Design of a Minibinder against an N-Acetyltransferase Domain-Containing Protein from Pseudomonadota

A lone tryptophan, carried on a loop, is the most distinctive residue of the site considered here. Acidic residues flank it, and several arginines lie across the rest of the surface, so the site offers a binder both an aromatic face and strong charges of either sign. The target is an N-acetyltransferase domain-containing protein from Pseudomonadota, and the binder is a minibinder of 81 residues. No binding has been measured for any design below; structures and effects alike are computed predictions.

Target sequence: MPGVYPQVHNLPMNLTFSPAAGSDAEALVAIRIAAMRDSLERIGRFDPQRARDRFLASFDPALCRLIEVDGVNAGFFVVRPQEDHWLLDHLYILPEHQGKGIGAAVLHQVFADADAQRMPVRVGALRGSDSNRFYTRHGFVQADEAEWDIYYVRAPGAATV
Starting binder sequence: SREELARKMADLVEWYRASGGRVPPEEMAEAIFEAFRGVDKEDVYRLLRAQRLTERERKFLNAAIFDAFLDSGGGSAAAVA

The predicted pose of the binder on its target:
């Protein structure tokens, strides 16, 4: 009988979230470029040199967490505290590590931390990307939009499905 | 401050207008990135919406904001879970 799914930390892999260091900057740029390539190419906005320069200009390793699967870097995420919310600024999973519940595990951790501080979480997603369904499945509700982005908010304590 | 950010946006709009709409998209994106370093992309869009703009100006400046923040701390997350 199925019926009880394991908690996030019981995934069939060793999944850890650890602080980034300044020396990780170039590796994280490469992850971001790889994760976004197809989506940005589809809208004619793929520019890896600009991506590198902009990421490096704003990189703050203290806010960045490496996602490691069995000791191998599979992605990263960034949460930026703001005055009245936390911004989930980046969440990127390398293509070969997608579809394995890793993104859901990241959100579970972020929501636990945000709920402890009674903070809503905000995130943006590129229009037409699979990220929109991912976020709405996890308790995010559309709060605003722009020409190429939809913006979501998750209220503290909101249920996930 | 909010007043300072609104002023920065107004200055960028005036620059675009003074040029006769001839600012290259890449230059506007760079100017936006530098002016709003560390500001959420969502808030930068909100600052633009508060300006009185023609449809042509709004379209151009929205695209410039998008390009400015593709890969910075004010950008969209691409979650491919």
């Amino acid at each position: 009988m199925p019926g009880v799914y394991p908690q996030v930390h019981n995934l069939p892999m060793n999944l850890t979230f650890s602080p980034a260091a300044g020396s990780d900057a170039e590796a994280l740029v490469a992850i971001r470029i790889a994760a976004m390539r197809d989506s940005l190419e589809r809208i004619g906005r793929f520019d890896p040199q600009r991506a590198r320069d902009r990421f490096l200009a704003s990189f703050d390793p203290a806010l960045c967490r490496l996602i490691e699967v069995d000791g191998v870097n599979a992605g990263f995420f960034v949460v930026r505290p703001q005055e009245d919310h936390w911004l989930l600024d980046h969440l990127y999973i390398l293509p070969e590590h997608q579809g394995k519940g890793i993104g859901a595990a990241v959100l579970h951790q972020v929501f636990a931390d945000a709920d402890a501080q009674r903070m809503p979480v905000r995130v943006g997603a590129l229009r037409g990307s699979d990220s929109n369904r991912f976020y709405t499945r996890h308790g995010f509700v559309q709060a605003d939009e722009a020409e190429w982005d939809i913006y979501y908010v998750r209220a503290p304590g909101a249920a996930t499905v | 401050s909010r007043e300072e950010l609104a002023r920065k946006m107004a200055d960028l709009v005036e620059w675009y207008r003074a040029s006769g709409g001839r600012v290259p998209p890449e230059e506007m994106a760079e100017a936006i990135f530098e002016a709003f370093r560390g500001v959420d992309k969502e808030d930068v869009y909100r600052l633009l919406r508060a300006q009185r703009l023609t449809e042509r100006e709004r379209k151009f400046l929205n695209a410039a904001i998008f390009d400015a923040f593709l890969d910075s701390g004010g950008g969209s997350a691409a979650a491919v879970a």

The tryptophan is the target's Trp148. In the starting model, the binder's Ala63 and Phe66, both on helix 4, lie against it. Binder helix 3 faces the target's Arg122, Asp144 and Tyr151, while helix 2 and the end of helix 4 meet the target's Arg54 and Arg32. The binder's C-terminal tail runs past the strand residues His90 and Tyr92 towards Gly99. Each trial below is compared with the parent, the best design so far by prediction.

Trial 1. When Ala68→Pro is modeled, the complex with the target is predicted to be severely destabilized, and the parent is retained. Ala68 lies within binder helix 4, where its backbone hydrogen-bonds to the target's Arg54. The proline variant has no reliable predicted placement on the target, so its contacts cannot be compared. A likely reason is that proline fits poorly inside a helix.

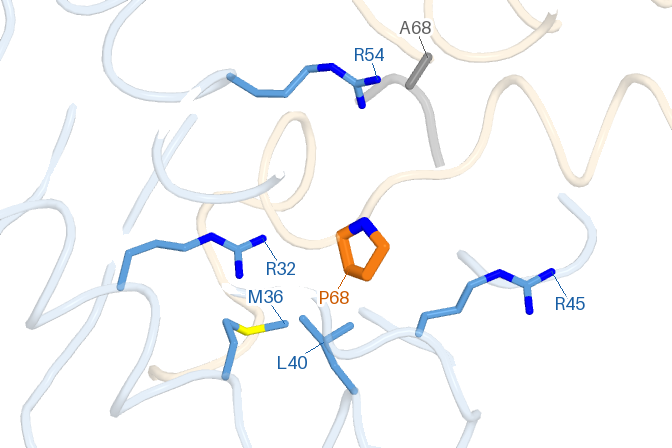
Ala68→Pro laid onto the earlier design's pose, with the old side chain gray, the new one orange and target residues Arg32, Met36, Leu40, Arg45 and Arg54 blue. In every panel, a dashed line is a polar contact in that particular model; some don't hold up in repeat predictions, and the text doesn't count them.

Trial 2. Once Ala63→Leu is made, the interaction with the target is predicted to be preserved much as in the parent, which stays in place. Ala63, on binder helix 4, rests against the target's Trp148, and Leu63 does the same. Elsewhere, the binder's Tyr45 gains a hydrogen bond to the target's Asp149 and Leu70 gains contact with Leu40 and Arg45, while Phe66 loses its contact with Arg45. The larger nonpolar side chain seems to suit the tryptophan about as well as the small one.

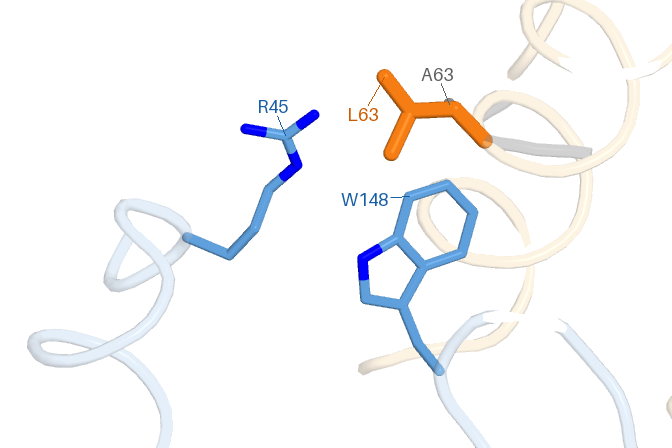
Ala63→Leu, with target residues Arg45 and Trp148.

Trial 3. With Ala63→Ile in place, the binder appears to match the parent in predicted affinity, and the parent is unchanged. Ile63 keeps the contact with the target's Trp148, and no other contact changes notably. Isoleucine, like leucine, is larger than alanine yet still nonpolar, which probably explains why it is accepted without visible benefit.

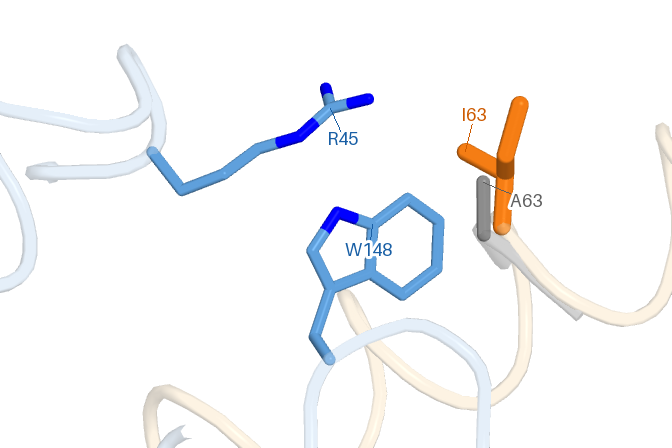
Ala63→Ile, with target residues Arg45 and Trp148.

Trial 4. When Gly74→Lys is introduced, the complex with the target is predicted to be no different in strength, so the parent stands. Gly74 sits in the binder's C-terminal loop and only grazes the target's Asp89. Lys74 instead comes near the target's Arg80, a pairing of like charges, while the binder's Ala77 gains contact with Leu91. Any repulsion between the two positive side chains is presumably mild or offset.

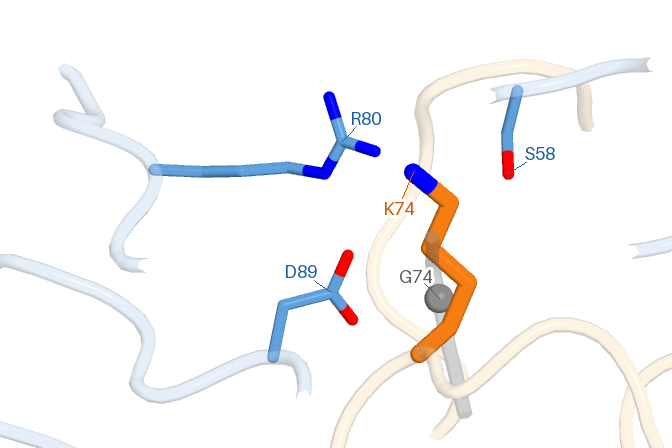
Gly74→Lys, with target residues Ser58, Arg80 and Asp89.

Trial 5. When Glu30→Lys is modeled, the complex with the target is predicted to be essentially unaffected, and the parent is kept. Glu30, on binder helix 2, forms a salt bridge with the target's Arg54. Lys30 cannot, having the same charge as arginine, and retains only a slight contact. Meanwhile the binder's Leu70 reaches the target's Leu40 and Arg45, and Ser72 reaches Arg54. These gains may compensate for the lost salt bridge.

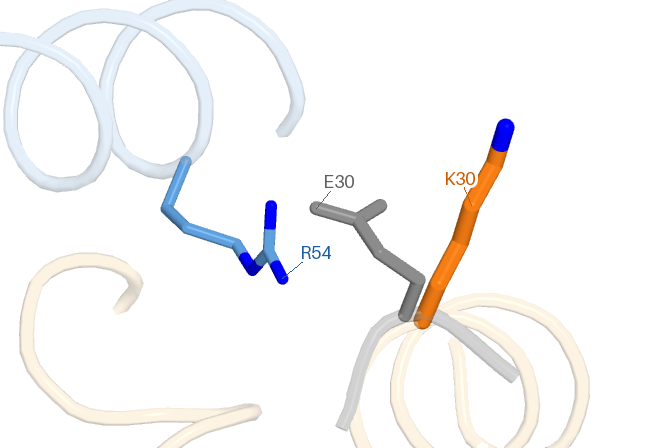
Glu30→Lys, with target residue Arg54.

Trial 6. Once Ala63→Pro is made, the interaction with the target is predicted to be severely undermined, and the parent remains. The position is the one that meets the target's Trp148 from binder helix 4, but this variant yields no dependable predicted pose, so no new contacts can be described. Leucine and isoleucine are tolerated here, which suggests that the difficulty is proline's poor fit within a helix rather than a change in size.

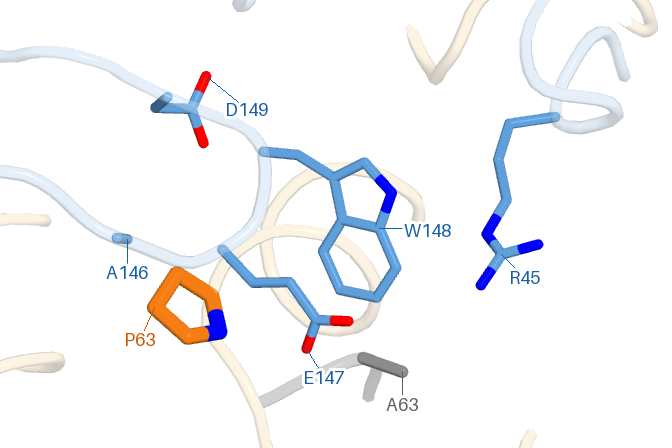
Ala63→Pro laid onto the earlier design's pose, with target residues Arg45, Ala146, Glu147, Trp148 and Asp149.

Trial 7. With Leu70→Asn/Gly73→Gln in place, the binder appears to match the parent in predicted affinity, and the parent carries on. Residue 70 ends binder helix 4, and its backbone hydrogen-bonds to the target's Arg32 before and after. Residue 73, in the following loop, keeps only light contact with the target's Asp89 and His90. Elsewhere, the binder's Phe66 gains contact with Leu40, Asp71 a salt bridge with Arg50, and Ser72 contact with Arg54. The retained backbone bond may help the pair to be tolerated, though their separate effects are unknown.

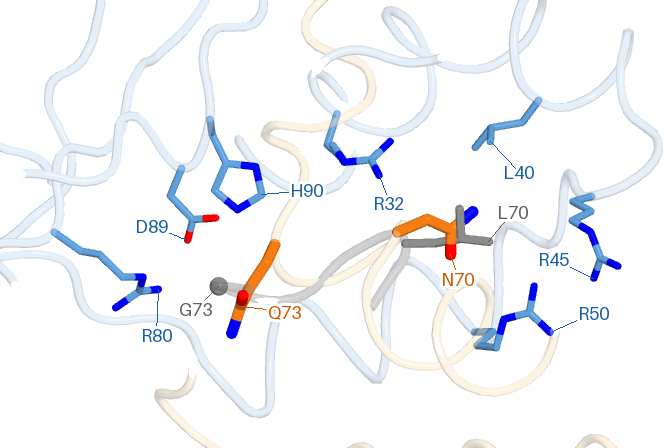
Leu70→Asn/Gly73→Gln, with target residues Arg32, Leu40, Arg45, Arg50, Arg80, Asp89 and His90.

Trial 8. When Ala68→Ile is introduced, the complex with the target is predicted to be weaker, and the parent is retained. On binder helix 4, the backbone hydrogen bond from residue 68 to the target's Arg54 gives way to side-chain contact with the same arginine. The binder's Leu70 gains contact with Leu40 and Arg45, but Asp71 loses both its contact and its salt bridge with Arg32. The larger side chain probably costs more in polar contacts than it returns in nonpolar ones.

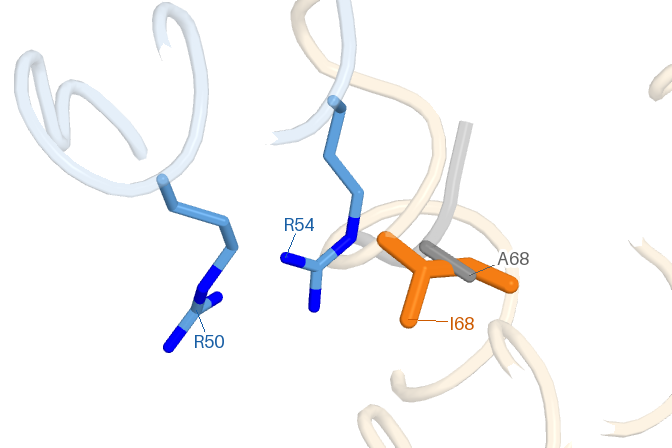
Ala68→Ile, with target residues Arg50 and Arg54.

Trial 9. When Phe33→Ser is modeled, the complex with the target is predicted to be stabilized, and this design becomes the parent. Phe33, on binder helix 2, covers the target's Arg54 and Ala57; Ser33 keeps only the contact with Arg54. The binder's Leu70 gains contact with Ala51, whereas Asp67 loses contact with Arg45 and Asp71 with Ala51. The contacts are fewer overall and do not explain the predicted gain.

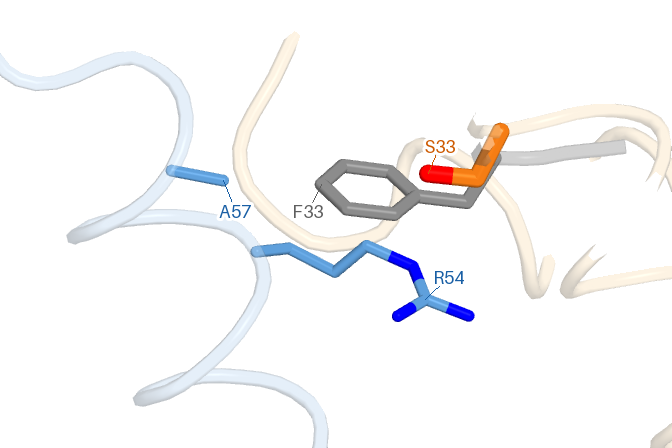
Phe33→Ser, with target residues Arg54 and Ala57.

Trial 10. Once Val80→Ile is made, the interaction with the target is predicted to be preserved as in the parent, which is not replaced. Val80, near the end of the binder's tail, lightly meets the target's Gln98, Ser131 and Phe134. Ile80 has no lasting contact with the target. The original contacts are so slight that their loss plausibly matters little.

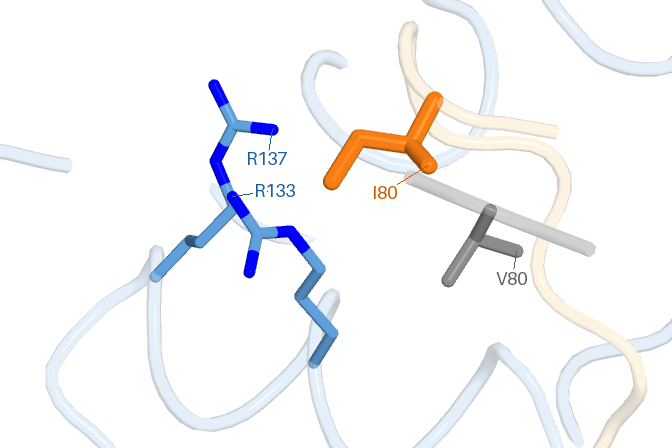
Val80→Ile, the old binder laid onto the new pose, with target residues Arg133 and Arg137.

Trial 11. With Gly38→Tyr in place, the binder appears to match the parent in predicted affinity, and the parent stays. Residue 38 lies in the loop between binder helices 2 and 3, where both glycine and tyrosine make only passing contact with the target's Gln82. The added aromatic ring finds no firm partner, which is consistent with the lack of predicted benefit.

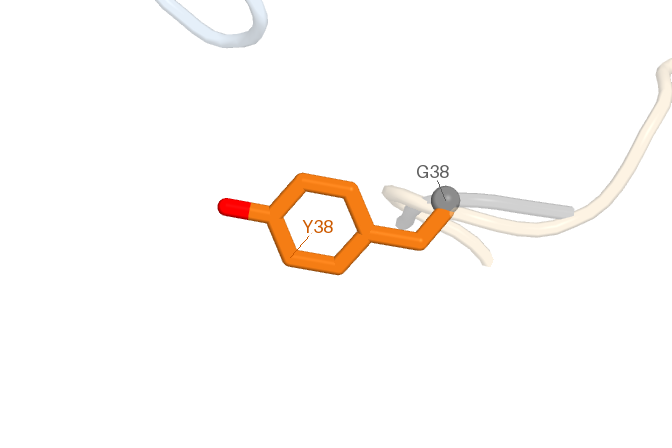
Gly38→Tyr, with no target residue close enough to be drawn.

Trial 12. When Ala78→Gly is introduced, the complex with the target is predicted to be no different in strength, and the parent holds. Ala78, in the binder's tail, has no lasting contact with the target; Gly78 lightly meets Phe134. The binder's Gly73 also gains a backbone-to-backbone hydrogen bond with the target's Asp89. Since the alanine side chain contributes little here, its removal is presumably of little consequence.

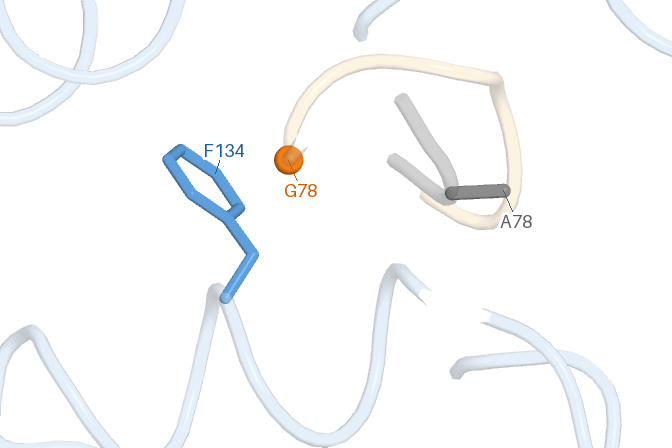
Ala78→Gly, the old binder laid onto the new pose, with target residue Phe134.

Trial 13. When Ser33→Gln/Asn62→Lys is modeled, the complex with the target is predicted to be destabilized, and the parent is kept. On binder helix 2, Gln33 maintains the contact that Ser33 makes with the target's Arg54. On helix 4, Asn62 only grazes the target's Glu147 and Trp148, whereas Lys62 forms a salt bridge with Glu147. The binder's Arg37 also gains a hydrogen bond to the backbone of Ala57, and Asp71 a backbone hydrogen bond to Tyr92, but Glu30 loses its salt bridge with Arg54. That same loss appears harmless in trial 5, so the contacts do not settle the cause, nor which substitution is responsible.

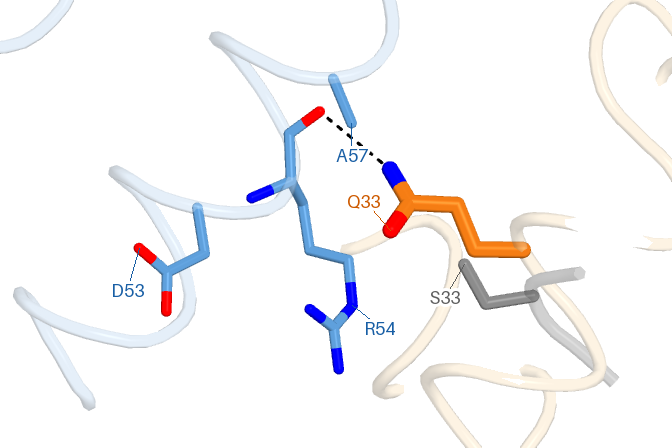
Ser33→Gln, from the trial of Ser33→Gln/Asn62→Lys, with target residues Asp53, Arg54 and Ala57.

Trial 14. Once Ser72→Thr is made, the interaction with the target is predicted to be strengthened, and the design carrying Ser33 and Thr72 becomes the parent. Ser72 lies in the loop after binder helix 4 and has no lasting contact with the target. Thr72 lightly meets Asp89 and Gly124. Threonine's extra methyl group may help, but such slight contacts explain the gain only in part.

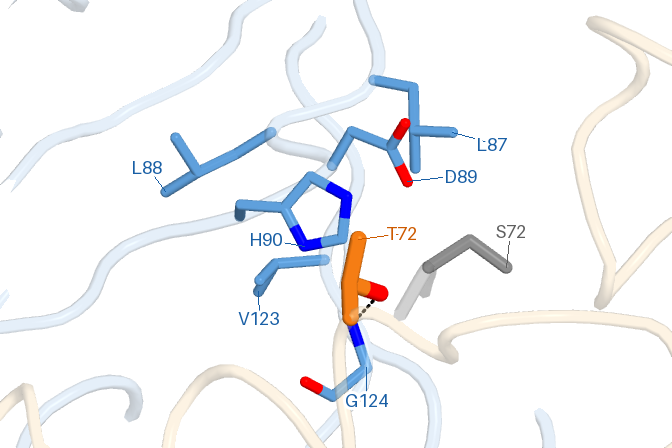
Ser72→Thr, the old binder laid onto the new pose, with target residues Leu87, Leu88, Asp89, His90, Val123 and Gly124.

Trial 15. With Ser33→Phe/Glu42→Trp in place, the binder appears to outbind the parent by prediction, and it becomes the new parent. Glu42, on binder helix 3, forms a salt bridge with the target's Arg122 but lies close to Asp144, which shares its negative charge. Trp42 covers Arg122, Ala143, Asp144, Tyr151 and Val153 and hydrogen-bonds to Asp144. On helix 2, Phe33 regains Ala57 while keeping Arg54. Elsewhere, the binder's Asp43 takes up a salt bridge with Arg122, Lys41 meets Tyr151, and Arg37 hydrogen-bonds to the backbone of Ala57. In exchange, Arg46 loses its salt bridge with Asp144, Leu70 its contact with Ala51, and Gly73 its backbone-to-backbone hydrogen bond with Gly124. Replacing a repelled acid with a broad aromatic may contribute, but the two substitutions are not tested apart.

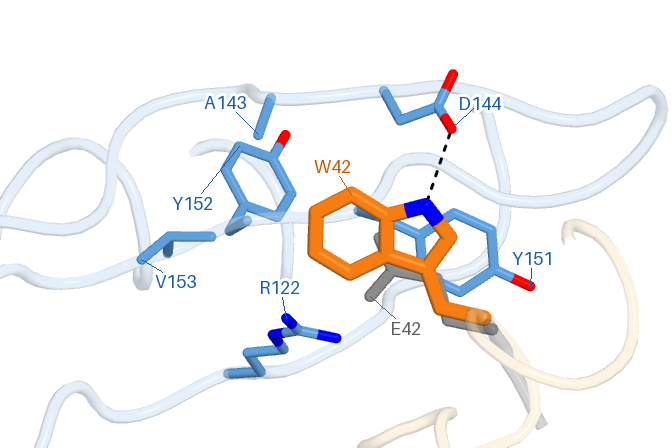
Glu42→Trp, from the trial of Ser33→Phe/Glu42→Trp, with target residues Arg122, Ala143, Asp144, Tyr151, Tyr152 and Val153.

Trial 16. When Ala81→Gln is introduced, the complex with the target is predicted to be no different in strength, and the parent remains. Residue 81 is the binder's last. Alanine lightly meets the target's Gly99, Lys100, Gly101 and Ala104; glutamine exchanges Ala104 for Arg137, and the binder's Ala77 gains contact with Leu91. The longer polar side chain finds only equally light contacts, which probably accounts for the result.

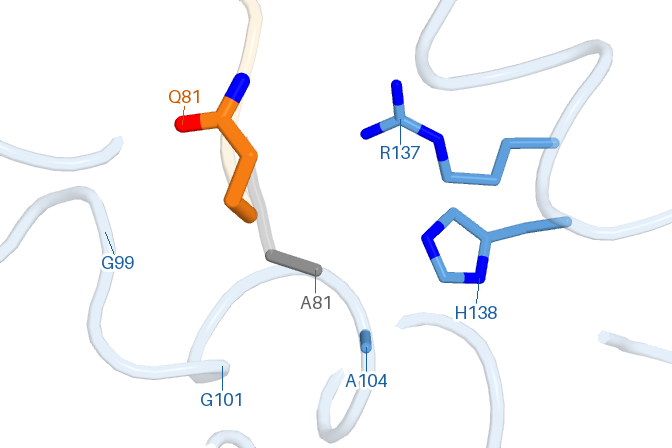
Ala81→Gln, with target residues Gly99, Gly101, Ala104, Arg137 and His138.

Trial 17. When Tyr45→His is modeled, the complex with the target is predicted to be unaffected, and the parent is unchanged. From binder helix 3, both side chains rest against the target's Ala146 and Tyr151. The binder's Ala63 gains contact with Trp148, and Phe66 with Asp149. Histidine is smaller than tyrosine but also aromatic, which may be why it serves as a substitute.

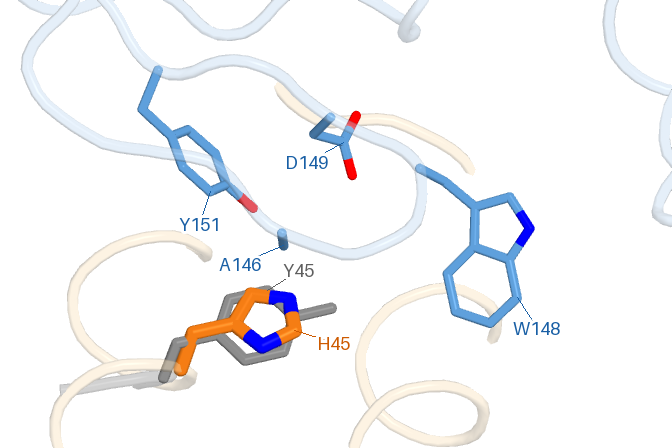
Tyr45→His, with target residues Ala146, Trp148, Asp149 and Tyr151.

Trial 18. Once Arg37→Val is made, the interaction with the target is predicted to be preserved as in the parent, which is retained. Arg37, in the loop after binder helix 2, hydrogen-bonds through its side chain to the backbone of the target's Ala57. Val37 gives this up and lies against Ser58 instead, while the binder's Arg2 gains a salt bridge with Glu83. The new contacts may offset the lost hydrogen bond.

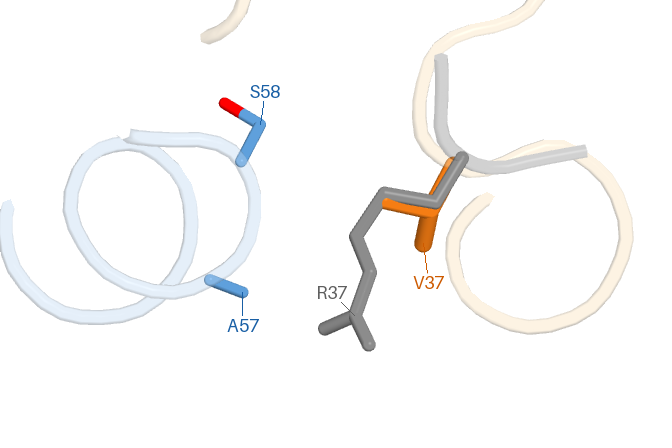
Arg37→Val, with target residues Ala57 and Ser58.

The best design overall is therefore that of trial 15. It differs from the start by Glu42→Trp and Ser72→Thr, since position 33 has returned to phenylalanine, and it is predicted to bind far better than the starting design.

Final binder sequence: SREELARKMADLVEWYRASGGRVPPEEMAEAIFEAFRGVDKWDVYRLLRAQRLTERERKFLNAAIFDAFLDTGGGSAAAVA

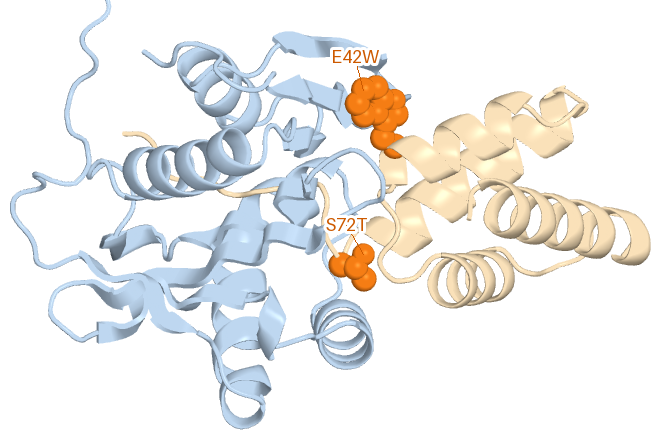
The whole final complex, target pale blue and binder pale orange, with the side chains that differ from the start shown as orange spheres.

What the predictions favor for this target begins on binder helix 3. Position 42 appears to want a broad aromatic side chain over the target's Arg122, Asp144 and Tyr151, although tryptophan is tested there only together with Phe33. Position 45 accepts tyrosine or histidine. Around them, the final model pairs binder Asp43 with Arg122, Lys41 with Asp149 and Arg49 with Asp144, a pattern that argues for matching each charge with its opposite, though none of these three is tested by substitution.

On helix 4, position 68 favors small alanine over isoleucine and, far more strongly, over proline. Position 63, facing Trp148, accepts alanine, leucine or isoleucine but not proline. Phe66 provides further nonpolar contact with Ile43, Leu126 and Trp148, again untested. In the loop that follows, threonine is favored over serine at position 72, for reasons the contacts only partly show.

Position 33 remains uncertain. Serine is predicted to improve on phenylalanine in the starting design, yet phenylalanine returns in the best design alongside Trp42, and glutamine appears only in a weaker pair. The salt bridge from Glu30 to Arg54 and the hydrogen bond from Arg37 look dispensable one at a time, and the substitutions tried at positions 38, 74, 78, 80 and 81 change little. The predictions therefore advise against proline within helix 4 and bulk at position 68, and favor spending effort on the surface around Asp144 before the binder's tail.